Scientist: Which surface of the target does the binder cover?

Colleague: A mostly helical patch, with some adjoining loop residues, on a cyclic-phosphate processing receiver domain-containing protein from Lactobacillaceae. The structures and outcomes are all computed, and none is confirmed by experiment.

Scientist: The target sequence, possibly one domain of the protein, is: MKLFLDDLRNVPEGWELVNTVPELEEVFLKHKDQVTHISLDNSLGWNTPQGKTFVDDFIEHQWDVENIWLHSSDFMAVDYMKEQLDIARRGGVISENIKVQIKNYPEDYK

The starting binder, a 114-residue nanobody, is: QVQLVESGGGLVQAEGSLRLSCLVSGDSFSNYLLGWYRQAPGKQREFVARIFKERNIKYADSVRGRFTISKDNSKKTLYLQMGSLQPEDTAVYYCRLVSYGDYWGQGTQVTVSS

A model of the two together, with the target as the first chain:
């Protein structure tokens, strides 16, 4: 199962769309043994947690997944998320085997 | 350039207490992972405690309940409060900082006599 956190983009083929951080966390925890990929946008609209909040929660709860993709165009948020995940992996807080990648998607929405 | 300087080690009797300090010089402090490790003679370096973002704290089973890790962001100082010390706690204690790099202090000797 591949989870795509975004409020504006069309979901890529083979991914399941989640629109908010609470929705992502609910689906992830319900299907944690089946989830292989999580791809994160940061800006998710008015009055809702940003994607970087999921990274903070992921580290705090020491969750695990094979792949985390950072697909946001918010380069400051991507730098934050990448840095925190890298520190957590190197320090043994979360698995060092988690693959963290920055992905650049063209804007693709309706 | 990041530098770590430990202090507070020494000789203490069993059941005694010590507080180790690690002063961090260099850039940022608050968003980094900080930890304590120790190495007894003839043994491998082992994990003691770590703190990340004030809330993610972990202890080795052998020290849980006796040791407390904490930090002071304004002083850029990491602490280890060690209570109920036993001879098996005798080791060189090392401060560790994980950021874009992985940094270690020179170590401070703790010796617990029976």
């Amino acid at each position: 199962m591949k989870l795509f956190l975004d409020d504006l983009r069309n979901v890529p083929e083979g991914w399941e769309l989640v629109n908010t951080v609470p929705e992502l966390e609910e689906v992830f925890l319900k299907h944690k043994d089946q989830v292989t990929h999580i791809s994160l946008d940061n800006s998710l609209g008015w009055n809702t947690p940003q994607g970087k909040t999921f990274v903070d929660d992921f580290i705090e709860h020491q969750w695990d997944v094979e792949n985390i993709w950072l697909h946001s165009s918010d380069f400051m948020a991507v730098d934050y998320m990448k840095e925190q995940l890298d520190i957590a992996r190197r320090g043994g807080v979360i698995s060092e085997n988690i693959k963290v990648q920055i992905k650049n998607y063209p804007e693709d929405y309706k | 350039q990041v530098q770590l300087v430990e202090s507070g080690g020494g000789l203490v009797q069993a059941e005694g207490s010590l507080r180790l300090s690690c002063l961090v010089s260099g850039d940022s402090f608050s968003n980094y992972l900080l930890g304590w490790y120790r190495q007894a003679p003839g043994k491998q370096r082992e994990f003691v405690a770590r703190i990340f973002k004030e809330r993610n704290i972990k202890y080795a089973d052998s020290v849980r309940g006796r040791f407390t890790i904490s930090k002071d962001n304004s002083k850029k100082t990491l602490y280890l409060q060690m209570g109920s010390l036993q001879p098996e706690d005798t080791a060189v204690y090392y401060c560790r900082l994980v950021s874009y790099g992985d940094y270690w202090g020179q170590g401070t000797q703790v010796t617990v006599s029976s």

Numbering is sequential along each chain, with no antibody scheme. What is the expected binding outcome of p.Arg50Lys?

Colleague: Probably unchanged binding. This CDR2 swap keeps the positive charge on a shorter side chain. Neither the start nor the mutant docks convincingly, so there are no reliable contacts to compare. The start remains the running best.

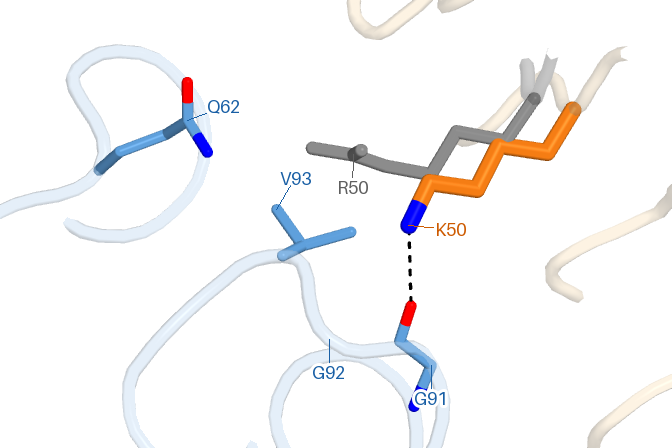
The p.Arg50Lys site with target Gln62, Gly91, Gly92 and Val93, showing the old side chain in gray, the new in orange and target residues in blue. Dashes in these pictures mark polar contacts in a single prediction; the text follows the consensus of the predictions, so the two can differ.

Scientist: In what direction, if any, would p.Arg96Lys/p.Ser99Thr move binding?

Colleague: It is predicted to stay put. Both CDR3 swaps are conservative, one keeping a charge and the other a hydroxyl. The binder still has no settled position, and neither is kept.

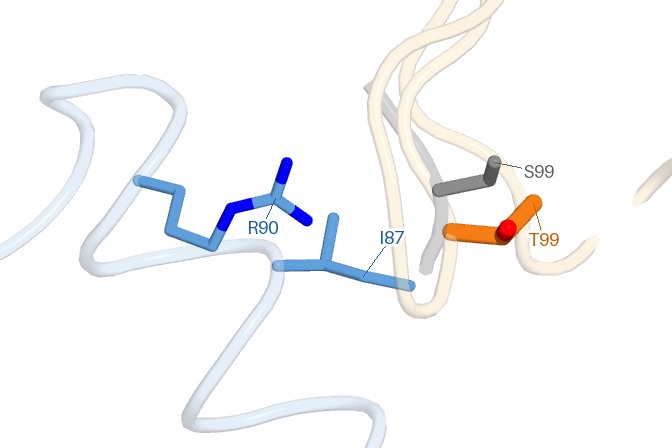
The p.Ser99Thr swap with target Ile87 and Arg90.

Scientist: What does p.Leu33Ile/p.Val98Glu do to binding?

Colleague: It weakens predicted binding. The mutant reshapes a nonpolar CDR1 side chain and puts an acid into CDR3. Without a trustworthy complex or either swap alone, the loss can't be assigned.

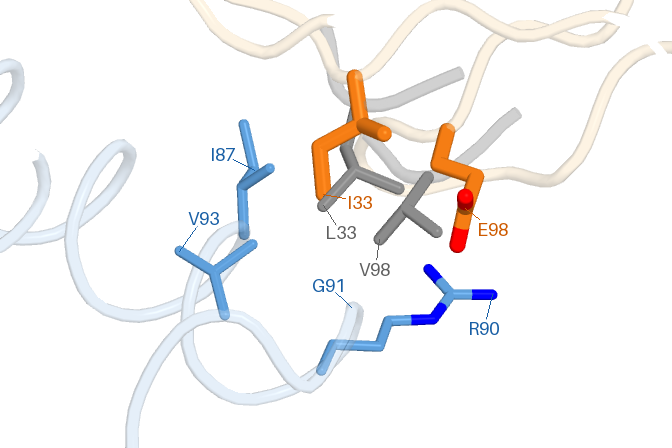
The p.Leu33Ile/p.Val98Glu swaps with target Ile87, Arg90, Gly91 and Val93.

Scientist: What outcome is expected for p.Phe52Asn?

Colleague: Probably diminished binding. CDR2 trades an aromatic ring for a small polar amide. Losing nonpolar surface may be the cost, though the docking is too uncertain to show it.

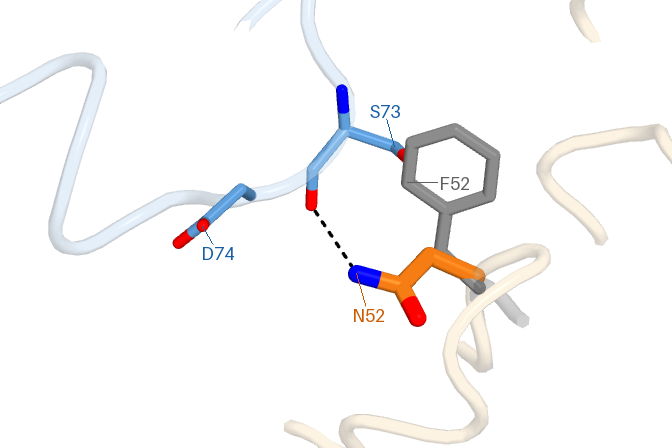
The p.Phe52Asn swap with target Ser73 and Asp74, the old binder laid onto the new pose.

Scientist: Which way would p.Ser99Glu move binding?

Colleague: Downward, by prediction. This adds length and negative charge in CDR3, but with the placement unresolved, no contact explains the drop.

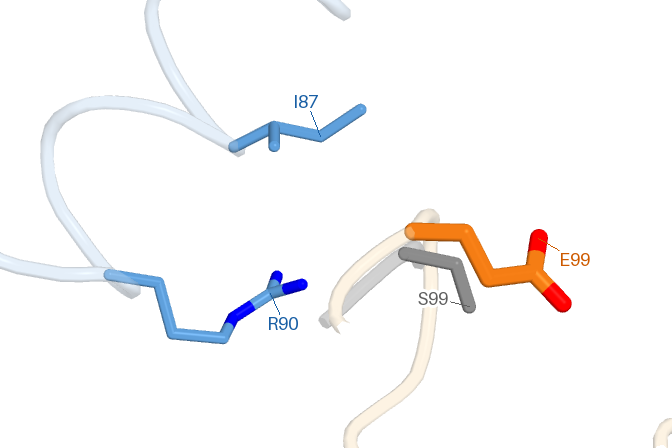
The p.Ser99Glu swap with target Ile87 and Arg90.

Scientist: What does p.Phe52Val/p.Arg55Tyr do?

Colleague: It weakens binding in the model. CDR2 loses both its ring at 52 and a positive charge at 55. Either could matter, and there is still no dependable pose to consult.

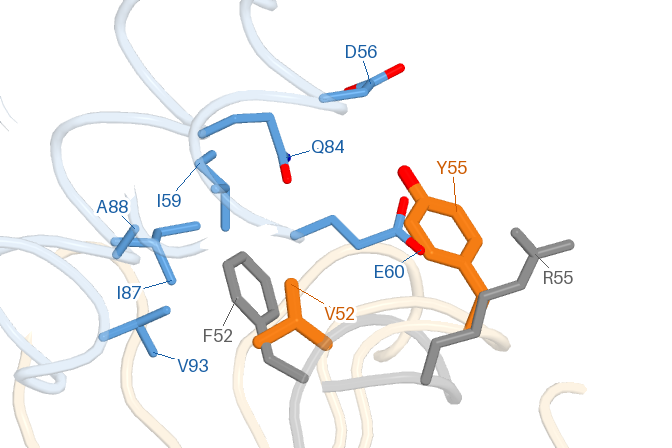
The p.Phe52Val/p.Arg55Tyr swaps with target residues including Ile59, Glu60, Ile87 and Ala88.

Scientist: What should we expect from p.Arg55Asn/p.Ser99Val?

Colleague: Probably diminished binding. The CDR2 charge goes again, and a branched nonpolar group replaces the CDR3 hydroxyl. Both mutants lacking Arg55 fare worse, but each has a second swap and neither docks reliably.

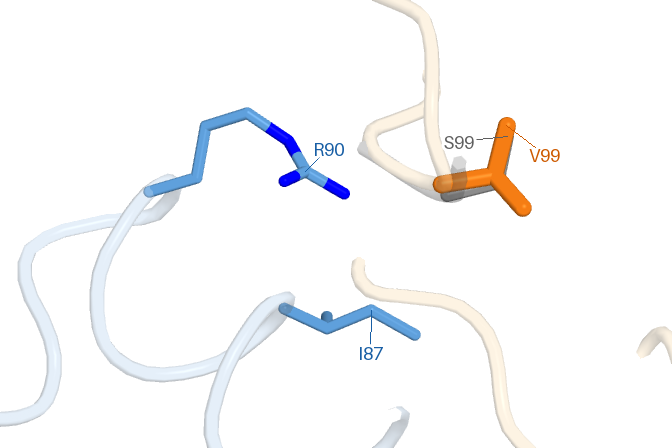
The p.Ser99Val swap with target Ile87 and Arg90.

Scientist: Would p.Phe52Leu/p.Ser99Gly move binding in either direction?

Colleague: It is expected to stay about level. Leucine keeps nonpolar bulk in CDR2, while glycine removes a CDR3 side chain. That hints that leucine can stand in for phenylalanine, although the swaps could offset each other and the pose remains uncertain.

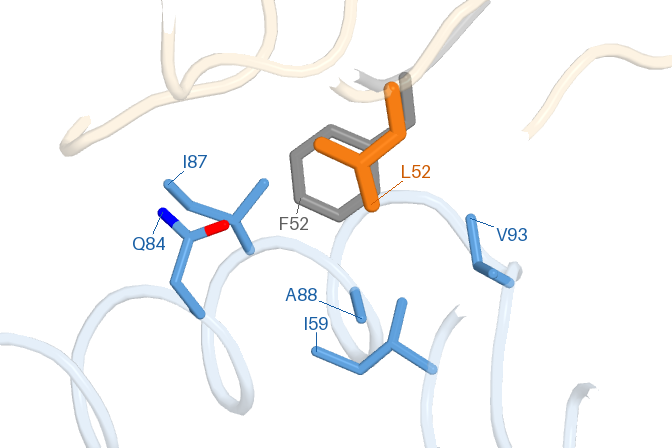
The p.Phe52Leu swap with target Ile59, Gln84, Ile87, Ala88 and Val93.

Scientist: What does p.Leu33Tyr do to binding?

Colleague: It weakens predicted binding. The larger, more polar ring may fit poorly at this CDR1 position, but no reliable contacts back that up. The start is still the running best.

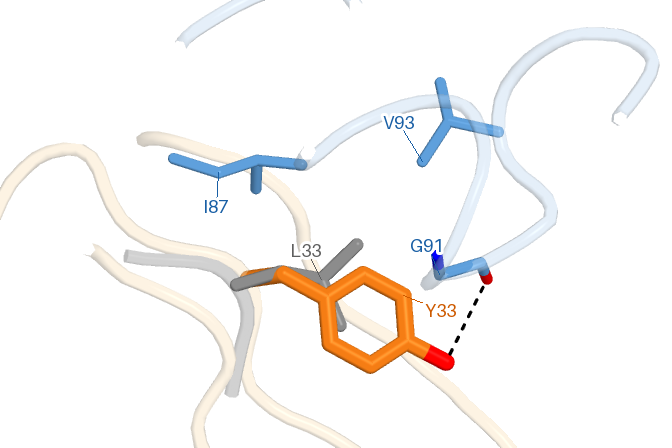
The p.Leu33Tyr swap with target Ile87, Gly91 and Val93.

Scientist: What is the expected outcome of p.Val98Leu?

Colleague: Probably improved binding. Where the valine version has no settled pose, this one docks with Leu98 of CDR3 resting against target Arg90. Arginine has a hydrocarbon stalk beneath its charged tip, and the longer leucine plausibly reaches it better. This becomes the running best.

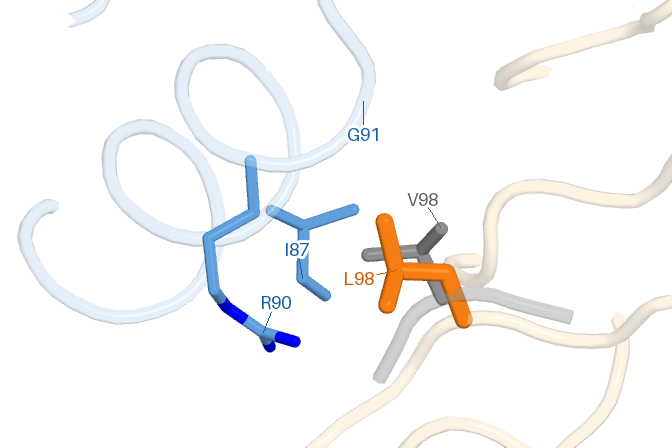
The p.Val98Leu swap with target Ile87, Arg90 and Gly91.

Scientist: In what direction, if any, would p.Ser28Asp move binding?

Colleague: Sharply downward, in the prediction. Ser28 in CDR1 makes no consistent contact with the target, yet the mutant loses its defined pose. Repulsion from the target's acids is conceivable, but the contacts don't explain this one.

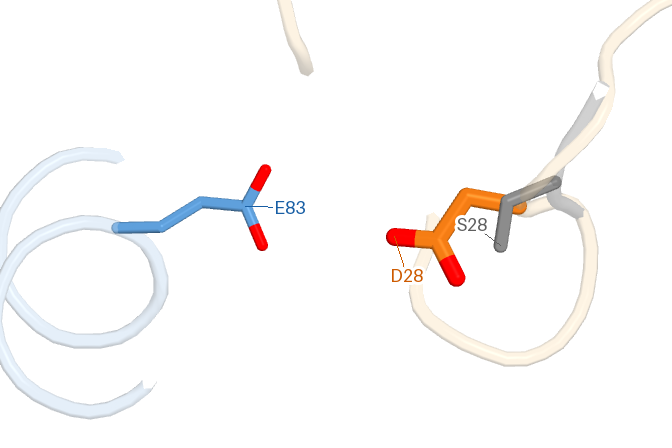
The p.Ser28Asp swap with target Glu83, the mutant laid onto the earlier design's pose.

Scientist: What does p.Leu98Asp do?

Colleague: It greatly weakens predicted binding. The leucine's packing against target Arg90 is gone, and the docking turns unreliable. An acid might seem a natural partner for arginine, but this spot appears to need nonpolar contact instead. Leu98 stays.

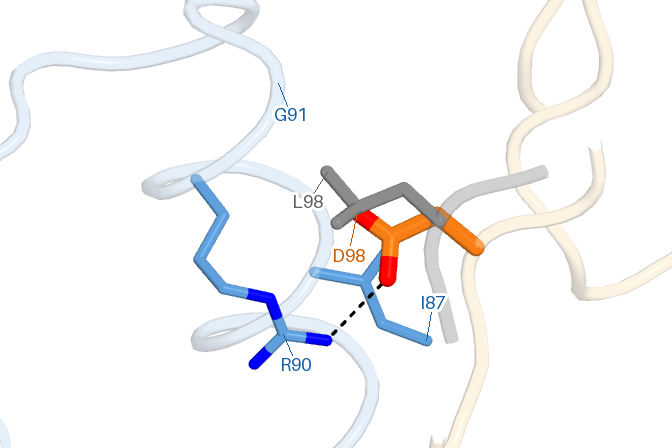
The p.Leu98Asp swap with target Ile87, Arg90 and Gly91.

Scientist: What outcome is expected for p.Gly101Tyr?

Colleague: Probably unchanged binding. This CDR3 position only grazes target Arg90, whether as glycine or tyrosine. The ring seems to find room without gaining a useful partner, so glycine stays.

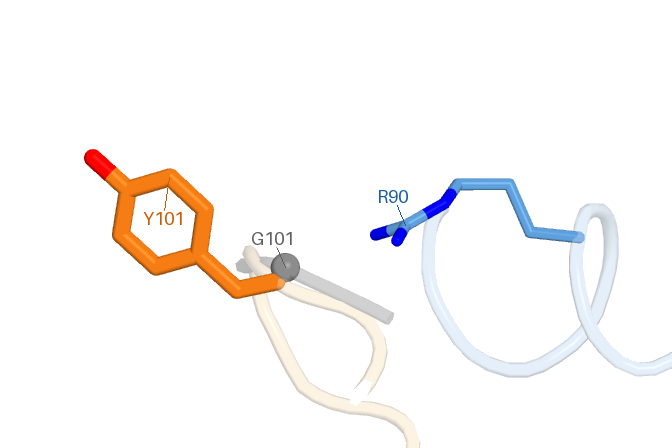
The p.Gly101Tyr swap with target Arg90.

Scientist: Which way would p.Phe52Asp/p.Leu98Glu move binding?

Colleague: Steeply downward, as modelled. In the running best, Phe52 lies against target Ile59, Ile87 and Ala88, and Leu98 against Arg90. With acids at both, no credible pose remains. Burying charge against nonpolar groups is costly, which probably contributes, though the two swaps' shares can't be separated.

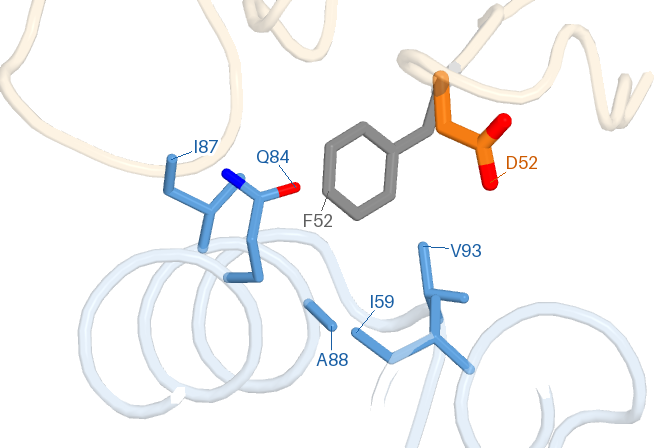
The p.Phe52Asp swap with target residues including Ile59, Ile87 and Ala88, the mutant laid onto the earlier design's pose.

Scientist: What does p.Ser99Asn/p.Gly101Lys do to binding?

Colleague: It weakens predicted binding. Position 99 keeps its backbone hydrogen bond to target Arg90, and 101 still just brushes that residue. Lysine near arginine could be unfavorable, but the unchanged contacts identify no cause. Neither swap is kept.

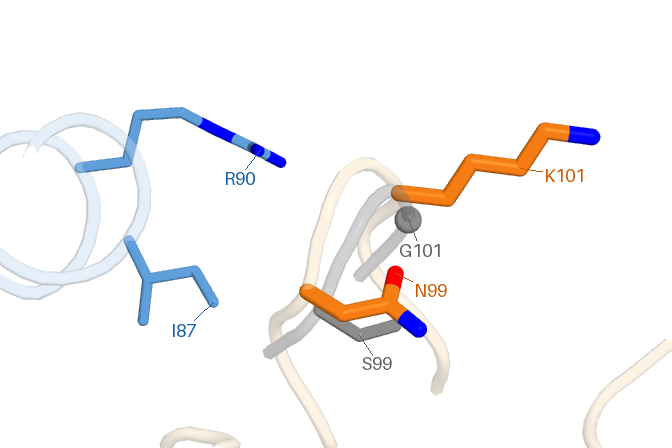
The p.Ser99Asn/p.Gly101Lys swaps with target Ile87 and Arg90.

Scientist: What should we expect from p.Ser99Asp?

Colleague: Probably much diminished binding. Ser99 bonds to target Arg90 through its backbone, which aspartate could also do, yet the pose becomes unresolved. Glutamate here also fares worse, so negative charge may be unwelcome, perhaps because of nearby target Glu83 and Asp86.

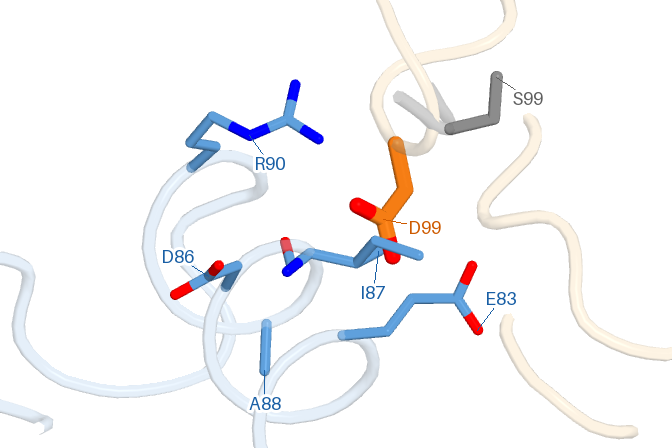
The p.Ser99Asp swap with target residues including Glu83, Asp86 and Arg90, the mutant laid onto the earlier design's pose.

Scientist: In what direction, if any, would p.Asn56Val move binding?

Colleague: Upward, by prediction. Asn56 in CDR2 only skims target Ile59, Glu60, Gln62 and Val93, whereas valine sits firmly against Glu60 and Gln62. It may suit the carbon portions of those side chains better than an amide does. Binder Arg50 also gains a hydrogen bond to the backbone of target Gly92. Val56 joins Leu98 in the running best.

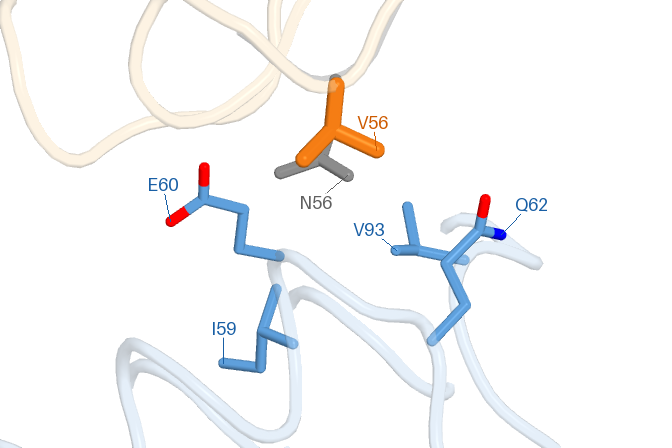
The p.Asn56Val swap with target Ile59, Glu60, Gln62 and Val93.

Scientist: What does p.Tyr32Asp/p.Tyr100Arg do?

Colleague: It strengthens predicted binding. In CDR3, Tyr100 leans on target Glu83; arginine keeps that contact and adds salt bridges to Asp79 and Glu83. In CDR1, Tyr32 has only glancing contact with target Glu83 and Ile87, and aspartate puts a like charge close to Glu83. The salt bridges may outweigh that repulsion, but neither swap appears alone, so the gain belongs to the pair. Both are kept.

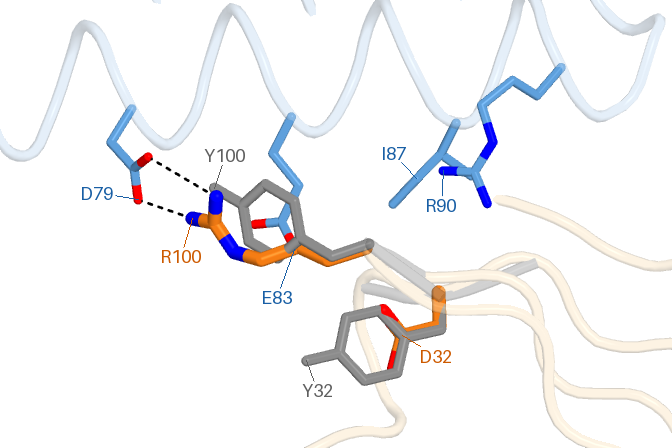
The p.Tyr32Asp/p.Tyr100Arg swaps with target Asp79, Glu83, Ile87 and Arg90.

Scientist: Which design comes out best overall?

Colleague: The one carrying p.Tyr32Asp/p.Asn56Val/p.Val98Leu/p.Tyr100Arg. Its predicted binding is far better than the start's, though the modelled interface is only moderately certain.

Its sequence is: QVQLVESGGGLVQAEGSLRLSCLVSGDSFSNDLLGWYRQAPGKQREFVARIFKERVIKYADSVRGRFTISKDNSKKTLYLQMGSLQPEDTAVYYCRLLSRGDYWGQGTQVTVSS

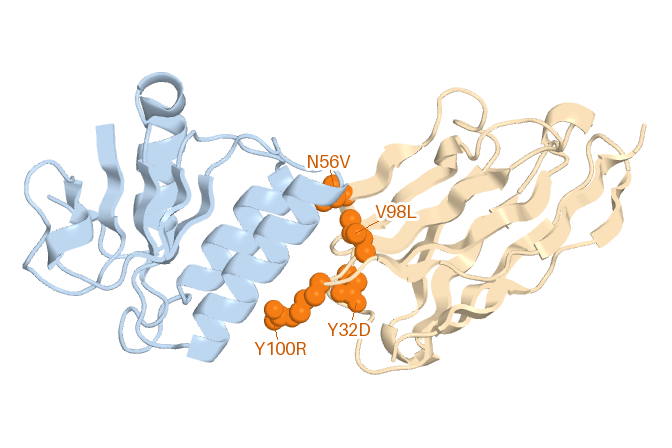
The whole final complex, with the target pale blue, the binder pale orange and side chains that differ from the start as orange spheres.

Scientist: So what does this target want from a binder?

Colleague: The predictions favor nonpolar contact in the middle and positive charges reaching the acidic edges. Binder position 52 suits a large hydrophobic side chain, with phenylalanine covering target Ile59, Ile87, Ala88 and Val93. Binder Leu33 lies against Gly91, Leu98 against Arg90, and compact Val56 against Glu60 and Gln62.

At the edges, binder Lys53 forms a salt bridge with target Asp56 and hydrogen bonds with Tyr80 and Gln84. Binder Arg55 pairs with Glu60, and Arg100 with Asp79 and Glu83. The binder's backbone contributes too, bonding from Asn31 to target Gln84 and from Ser99 to Arg90, and 99 seems best left small and neutral.

The predictions argue against acids at binder positions 28, 98 and 99, small polar residues at 52, and tyrosine at 33. Extra bulk at 101 brings no computed gain. Asp32 is tolerated alongside Arg100, but nothing shows that a negative charge beside target Glu83 helps.